A phenylalanine on the surface of a helix, beside a methionine and flanked by charged residues, marked the binding site on the target, a putative restriction endonuclease domain-containing protein from unclassified Chloroflexota. All structures and outcomes described here were computed predictions, unverified by measurement.

Target sequence: MALPVRNFDFKRTYTPAEFEALPEFEELYELVNGKLVKKPMPGDEHGRIARRISNELFMLDPQEQLGTLWLSTTFDVGTGWMPIPDLGFVRAERVPAKSRKSIKAVPDLVVEIHSPTDLRSKPERDAAAQKIAEWQKVGVSLIWAINPQKREIEVYHPGQAKPVRVLHPQDELDGEKVIPGFKLKVSQLFT

Starting binder sequence: QDEEEDEAEALYMLYLEVKEALDRMEADGDDDSEASRKKRRILRQILEELRQILLKLFKERKASQ

This is the structural model for those sequences.
């Protein structure tokens, strides 16, 4: 049986509703200024880091009483931007109704895990920095930008373009007020 | 050590798949058939069993490191 080839029109603009009406993709796409933008599939190290964070939260909060964490899942932040953070956490009181499509909330924590190609050139570094700025613009309370090659984590708070801290392997990730009690030694992400 | 971590991660991925399947059924709304209710009940039972197993495995892994 020949499977139909899906030909998406990457030249047109989409509303969030039109984007959500598209057939499910095998690949990940974000909606940015009405345009479909492909999100590259994560590598093995990227996936291991994301799951390590997820597992640590699971041990702290197995019944999701503090909130819900999604991995590589589309959020609808209410501005027309439909991003896919590597991890997005929403506090329990703000978790939206279940949906087959996007998570209709601004996350309280966003984690972005950079691949080597994300930071290789100035355009790629500028794009990574822009995504952090867009998260801040929509009101994310806590952002972790993880650089596996440098074994560093930049921590961002609202309204501050520079990270408030740069964490190294001897330091500890802290969920702060967003995930009270969450602590994870940075070196454990990179083992 | 790496084999034990791989097994725990595989079970975690299964947990996420079961959770997603249950969430999709609940998001679809009002299929209130007896078959649908039974399937959701079974998936919730499986999810809870996986949660208990994973919590034990993750805590044991952390304690051994």
């Amino acid at each position: 049986m020949a499977l139909p080839v899906r030909n998406f029109d990457f030249k047109r603009t989409y509303t969030p509703a039109e984007f959500e009406a598209l057939p499910e993709f095998e690949e990940l796409y974000e909606l940015v200024n009405g345009k479909l933008v492909k999100k590259p599939m994560p590598g093995d190290e990227h996936g291991r880091i994301a799951r390590r964070i997820s597992n640590e939260l699971f041990m702290l909060d197995p019944q999701e009483q503090l909130g819900t964490l999604w991995l590589s899942t589309t959020f609808d932040v209410g501005t027309g931007w439909m991003p896919i953070p590597d991890l997005g956490f929403v506090r329990a009181e703000r978790v939206p109704a279940k949906s087959r499509k996007s998570i209709k909330a601004v996350p309280d924590l966003v984690v972005e895990i950079h691949s080597p190609t994300d930071l290789r050139s100035k355009p790629e570094r500028d794009a990574a920095a822009q995504k952090i700025a867009e998260w801040q613009k929509v009101g994310v309370s806590l952002i972790w930008a993880i650089n596996p090659q440098k074994r560093e984590i930049e921590v961002y708070h609202p309204g501050q373009a520079k990270p408030v801290r740069v964490l190294h392997p001897q330091d500890e990730l802290d969920g702060e007020k967003v995930i009270p009690g969450f602590k994870l030694k940075v070196s454990q992400l990179f083992t | 050590q790496d084999e034990e971590e791989d097994e725990a991660e595989a079970l975690y991925m299964l947990y996420l798949e079961v959770k997603e399947a249950l969430d999709r059924m609940e998001a679809d709304g009002d299929d209130d058939s007896e078959a649908s209710r039974k399937k959701r009940r079974i998936l919730r039972q499986i999810l809870e069993e996986l949660r208990q197993i994973l919590l034990k495995l993750f805590k044991e892994r952390k304690a051994s490191q």

The starting design, a 65-residue minibinder, met the target with two helices and served as the first lead. Each mutant was made from the current lead and compared with it. Both chains began with an Arg51 and a Phe58, so these are distinguished by chain throughout.

## Glu20Lys and Lys59Arg

Predicted binding by the Glu20Lys/Lys59Arg mutant surpassed that of the starting design, and both mutations were carried forward. On the binder's second helix, Arg59 lay against target Met59 as the lysine had, and added a hydrogen bond to its backbone. Position 20, on the first helix, made no lasting contact in either form, while binder Glu9 lost its packing against target Arg51. The new hydrogen bond may have helped, but neither mutation was tested alone.

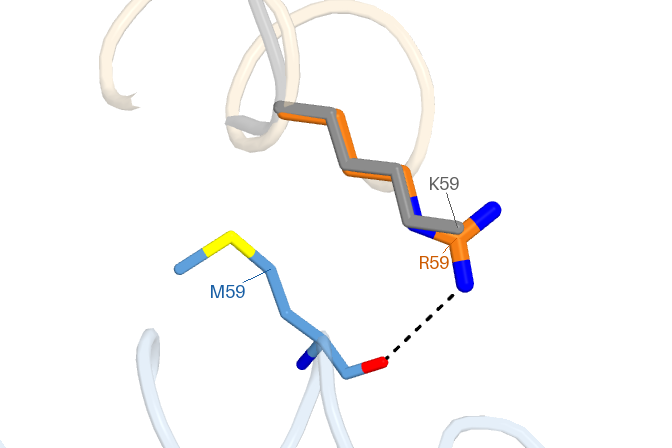
Lys59Arg beside target Met59, with the old side chain in gray, the new one in orange and the target in blue. These views use one predicted model apiece and draw its polar contacts as dashes; the text goes by what most predictions agree on, which may be fewer bonds.

## Asp23Gln, Phe58Trp and Arg61Ile

The Asp23Gln/Phe58Trp/Arg61Ile mutant was modelled as a much looser binder than the current lead and was dropped. Neutral Gln23 gave up the salt bridge to target Lys98. The bulkier Trp58 still touched target Asn55 and Met59 but no longer target Phe58. Ile61 removed a positive charge near target Arg52, yet any relief was apparently outweighed.

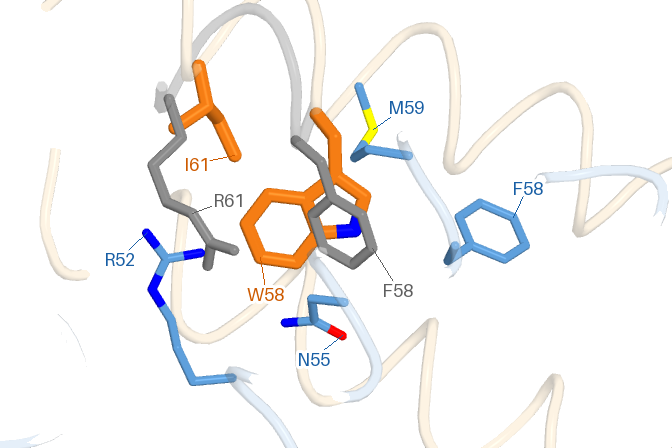
Phe58Trp and Arg61Ile with target Arg52, Asn55, Phe58 and Met59.

## Glu7Thr and Phe58Met

With Glu7Thr and Phe58Met included, the binder was expected to fall far short of the current lead, which stayed in place. Binder position 7 had no stable contact before or after, and Met58 reached target Asn55, Phe58 and Met59 just as the phenylalanine had. Binder Arg59 stopped packing against target Met59, but the contacts did not clearly explain so large a loss.

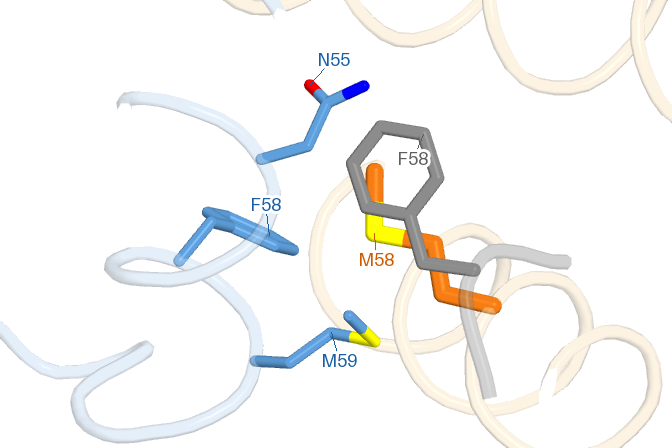
Phe58Met with target Asn55, Phe58 and Met59.

## Tyr12Ser, Leu55Ile and Arg59Phe

For Tyr12Ser, Leu55Ile and Arg59Phe, the predicted outcome was a large loss of affinity, and none was kept. In the current lead, Tyr12 hydrogen-bonded to target Ser54, Leu55 rested on target Met59 and Pro62, and Arg59 bonded to the backbone of target Met59. The mutant could not be placed reliably on the target, so its contacts and the share of each mutation remained unknown.

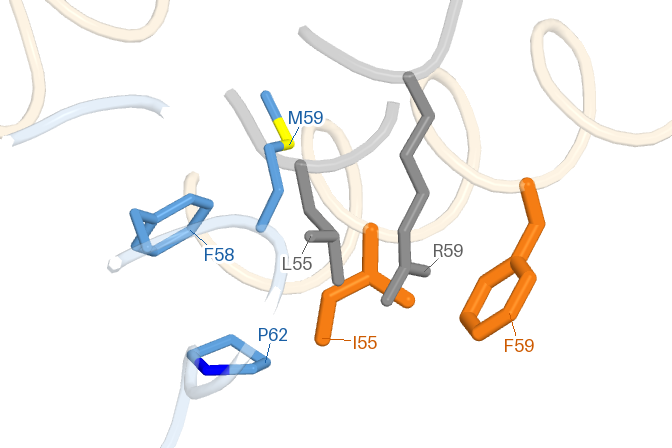
Leu55Ile and Arg59Phe with target Phe58, Met59 and Pro62.

## Glu9Ser and Leu54Phe

Computed binding by the Glu9Ser/Leu54Phe mutant trailed far behind that of the current lead, and it was discarded. Binder Glu9 had formed a salt bridge with target Arg51 and a hydrogen bond with target Asn55, while Leu54 had leaned on target Phe58. No dependable bound structure emerged, leaving both the lost charge and crowding by the new ring as possible causes.

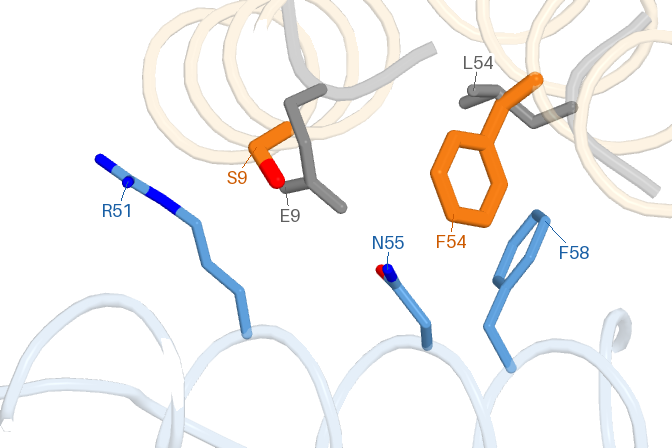
Glu9Ser and Leu54Phe with target Arg51, Asn55 and Phe58.

## Asp28Glu and Ser36Gly

The Asp28Glu/Ser36Gly mutant was modelled as about on par with the current lead and was not adopted. On the first helix, Glu28 preserved the packing and salt bridge with target Arg100, suggesting that either acid could reach this flexible partner. Binder position 36 stayed out of steady contact. New contacts from binder Lys20 to target Glu24 and from binder Glu26 to target Lys98 brought no evident net benefit.

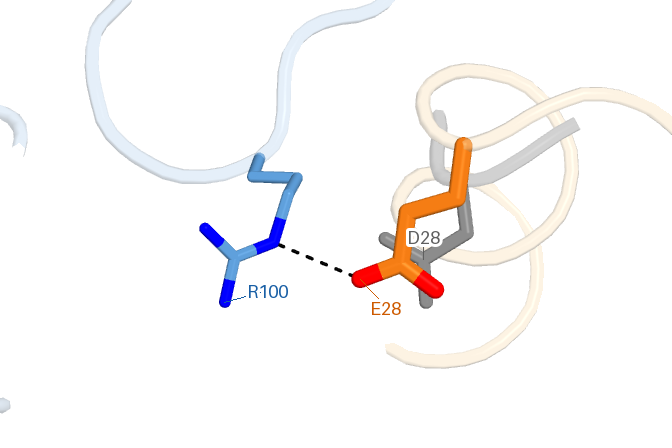
Asp28Glu with target Arg100.

## Arg24Asn and Asp28Glu

With Arg24Asn and Asp28Glu in place, the binder was expected to track the current lead closely, and the lead was retained. Binder position 24 traded its salt bridge with target Glu24 for packing against target Arg100, with which Glu28 again paired. The lost bridge thus seemed either dispensable or offset by other contacts.

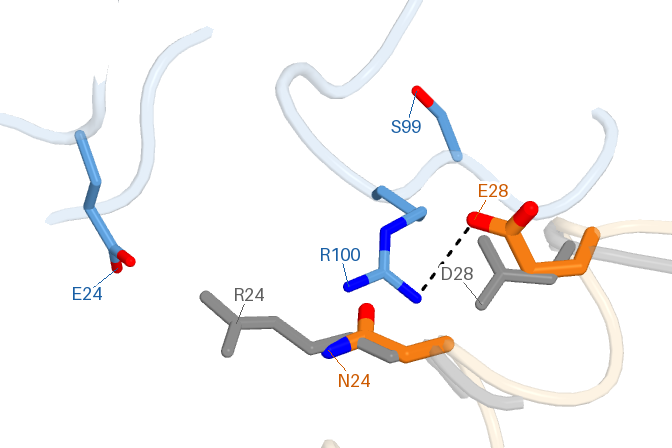
Arg24Asn and Asp28Glu with target Glu24, Ser99 and Arg100.

## Lys62Ser

For Lys62Ser, the prediction was a steep drop in affinity, so the lysine stayed. Near the end of the second helix, Lys62 had formed a salt bridge with target Glu56 and lain against target Met59. The short, neutral serine lost the bridge and only grazed the methionine. This single mutation suggested that the position needed positive charge, reach or both.

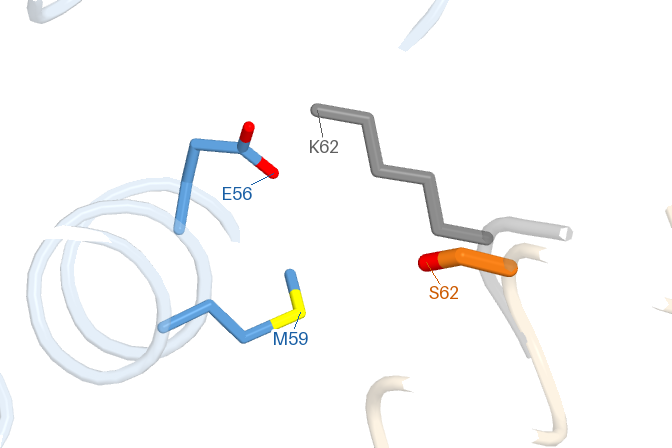
Lys62Ser with target Glu56 and Met59.

## Arg51Tyr

Predicted binding by the Arg51Tyr mutant fell far below that of the current lead, and it was set aside. Binder Arg51 had stretched from the second helix across target Phe58, Pro62 and Gln63, donating a hydrogen bond to the backbone of Pro62. A rigid, neutral ring probably could not reproduce that arrangement, although the mutant's placement was too uncertain to show this.

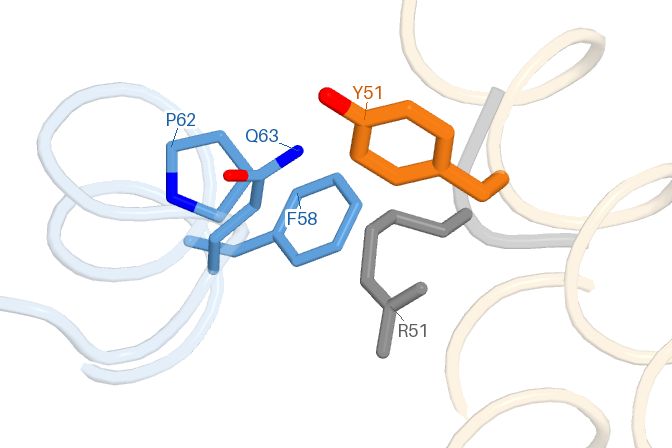
Arg51Tyr with target Phe58, Pro62 and Gln63.

## Phe58Met

The Phe58Met single mutant was modelled as far looser than the current lead and was not kept. Met58 again touched target Asn55, Phe58 and Met59, but binder Glu9 lost its hydrogen bond to target Asn55, and Arg59 its packing against target Met59. The mutation was therefore enough to account for the earlier loss alongside Glu7Thr. In this background, flexible methionine may have filled the patch less well than the ring.

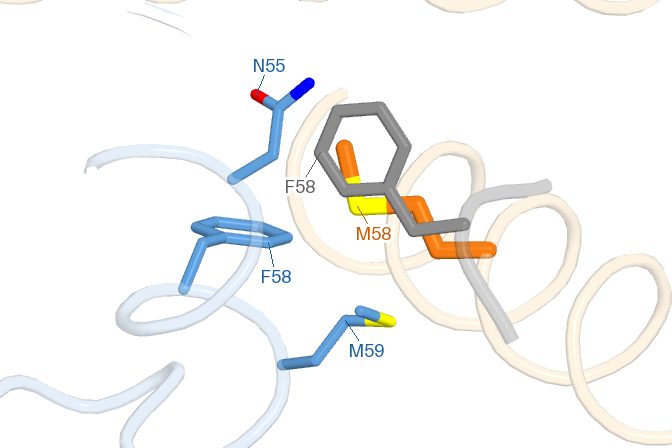
Phe58Met beside target Asn55, Phe58 and Met59.

## Lys20Arg, Leu54Ala and Leu55Phe

Carrying Lys20Arg, Leu54Ala and Leu55Phe, the binder was expected to underperform the current lead by a wide margin, and it was dropped. Arg20 gained a hydrogen bond to the backbone of target Lys101, Ala54 still touched target Phe58, and Phe55 now reached that ring too. However, binder Tyr15 lost its packing against target Phe58, as did binder Arg51 against target Pro62. Shifting bulk between the two leucine positions may have disturbed the surrounding fit.

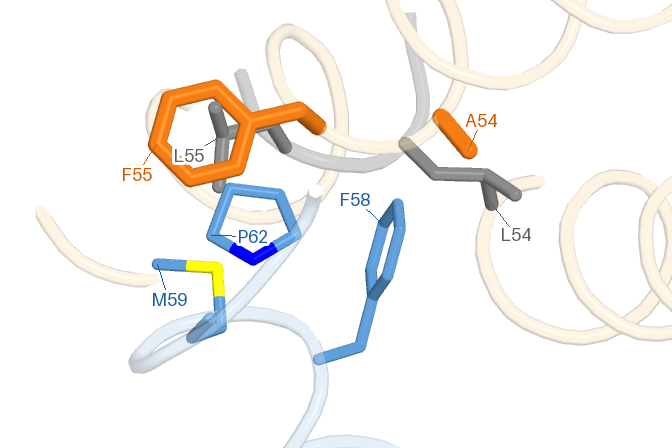
Leu55Phe and Leu54Ala with target Phe58, Met59 and Pro62.

## Asp23Ser and Arg51Glu

For Asp23Ser with Arg51Glu, the computed result was a large loss of affinity, and the current lead stood. Ser23 lost the salt bridge to target Lys98. Binder Glu51 remained against target Phe58 and Pro62 but hydrogen-bonded to target Gln63 instead of the Pro62 backbone, whose carbonyl requires a donor that a carboxylate cannot supply. Either mutation could have caused the loss.

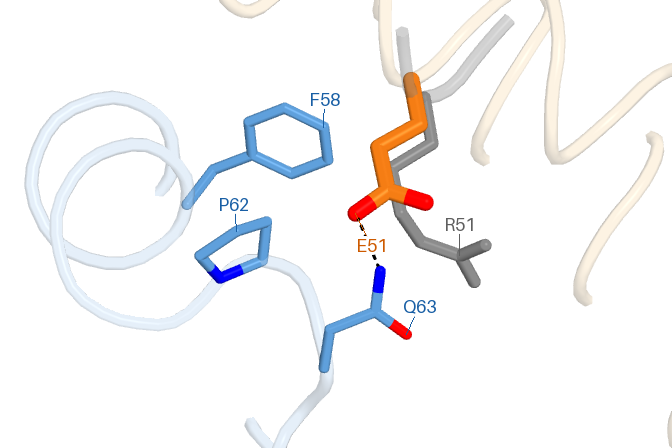
Arg51Glu with target Phe58, Pro62 and Gln63.

## Glu9Arg, Lys19Ala and Arg24Ile

Modelled binding by the Glu9Arg/Lys19Ala/Arg24Ile mutant lagged far behind that of the current lead, and it was discarded. The three original first-helix residues had formed salt bridges with target Arg51, Glu64 and Glu24, respectively. No trustworthy complex was obtained, but removing these pairings while setting a positive charge opposite target Arg51 was a plausible cause.

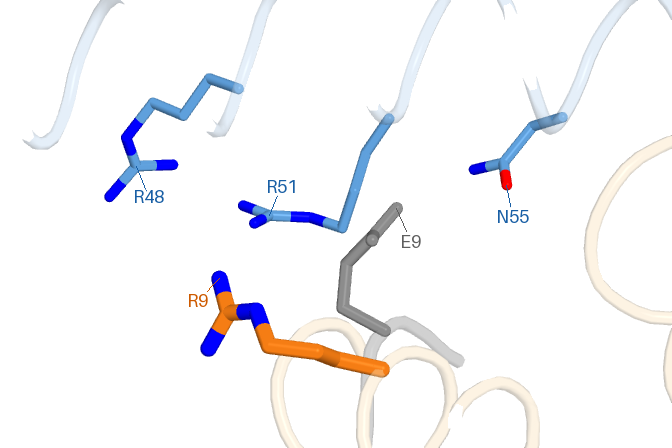
Glu9Arg with target Arg48, Arg51 and Asn55.

## Ala8Ile, Tyr15Trp and Phe58Met

With Ala8Ile, Tyr15Trp and Phe58Met together, the binder was predicted to outbind the current lead, and all three were carried forward. Ile8 only brushed target Asn55, Trp15 put a larger ring against target Phe58, and Met58 kept the phenylalanine's partners. Binder Tyr12 gained packing against target Phe58, and Glu9 against target Arg51, although hydrogen bonds to target Ser54, Asn55 and Pro62 were lost.

Because Phe58Met alone had been strongly unfavorable, one or both first-helix mutations apparently compensated for it or changed its effect. The tryptophan may have supplied aromatic surface that the methionine lacked, but it was not tested separately.

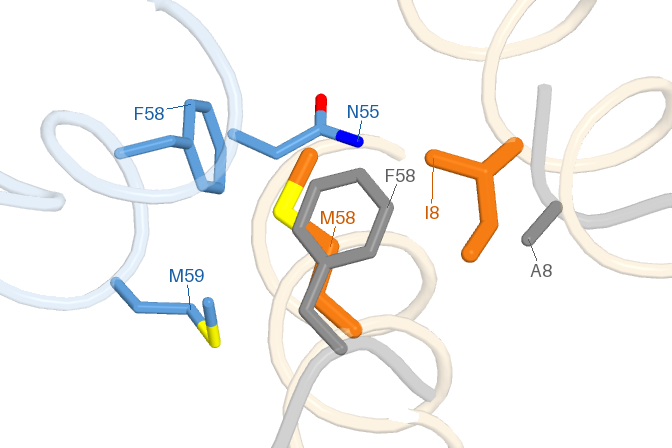
Phe58Met and Ala8Ile with target Asn55, Phe58 and Met59.

## Glu9Asp

For Glu9Asp, the predicted outcome was a gain of affinity, and this mutant became the current lead. The shorter acid kept both the packing and the salt bridge with target Arg51. On the second helix, binder Arg51 regained its hydrogen bond to the backbone of target Pro62, and Leu55 came against target Phe58. Shortening the side chain may have let the whole binder settle more favorably.

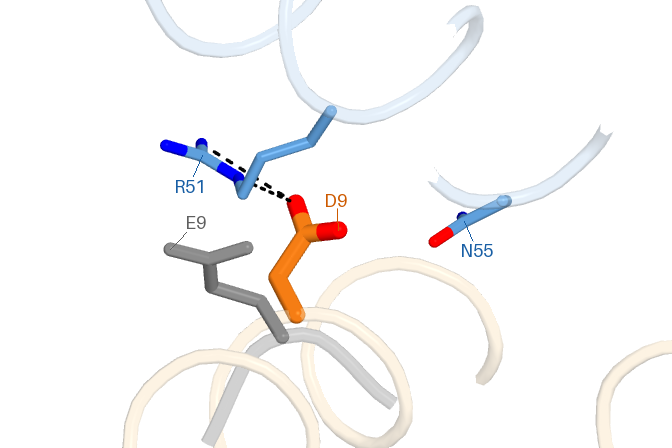
Glu9Asp with target Arg51 and Asn55.

## Leu16Gly and Lys62Leu

The Leu16Gly/Lys62Leu mutant was modelled as binding much more loosely than the current lead and was not adopted. Gly16 lost the leucine's contact with target Leu71 and may also have destabilized the first helix. Leu62 held neither target Glu56 nor Met59. The result echoed Lys62Ser, although here the effects of the two mutations could not be separated.

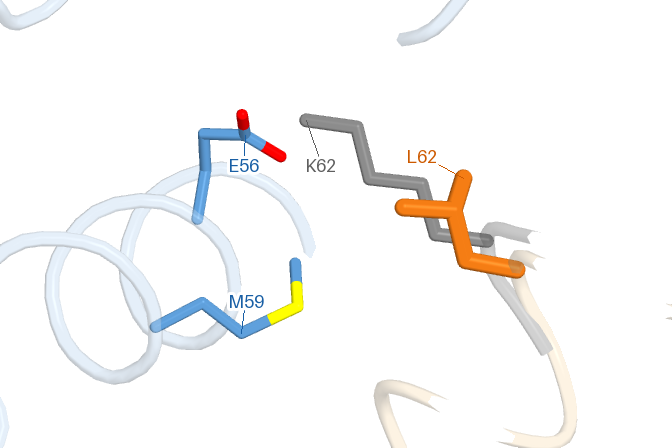
Lys62Leu with target Glu56 and Met59.

## The final design and the target's preferences

The best design was the lead obtained with Glu9Asp, which was predicted to bind far better than the start. It carried Ala8Ile, Glu9Asp, Tyr15Trp, Glu20Lys, Phe58Met and Lys59Arg, and its interface was modelled with confidence.

Final binder sequence: QDEEEDEIDALYMLWLEVKKALDRMEADGDDDSEASRKKRRILRQILEELRQILLKLMRERKASQ

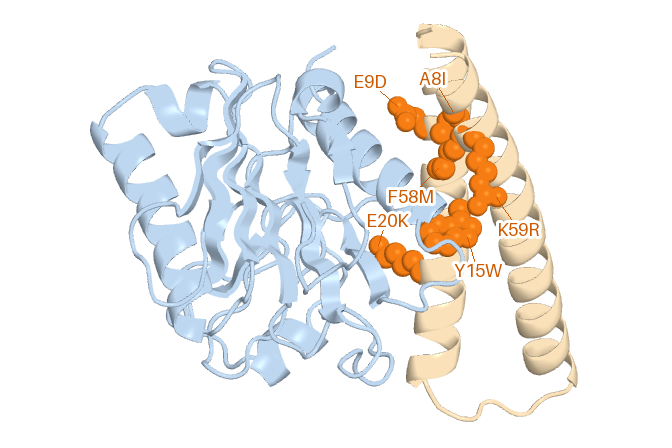
The final complex, with the target in pale blue, the binder in pale orange and the side chains that differ from the start as orange spheres.

The predictions favored a hydrophobic cluster around target Phe58, Met59 and Leu71. The binder supplied aromatic Tyr12 and Trp15 with Leu16 from its first helix, and Leu54, Leu55 and Met58 from its second, with Arg59 alongside. Methionine at binder position 58 was favored only in company with Ile8 and Trp15.

Around this cluster, single mutations gave the clearest support to three binder residues: a short acid at position 9 facing target Arg51, an arginine at 51 reaching the backbone of target Pro62, and a lysine at 62 pairing with target Glu56. Binder Lys19 and Asp23, opposite target Glu64 and Lys98, appeared worth keeping, though they were changed only in combinations. Binder position 28 accepted either acid, and position 24 tolerated asparagine alongside Glu28.

The predictions disfavored mutants that removed or reversed the charges at binder positions 9, 23, 51 or 62, stripped the large side chains from 12 or 16, or put phenylalanine at 54 or 55, although much of this evidence came from combined mutations.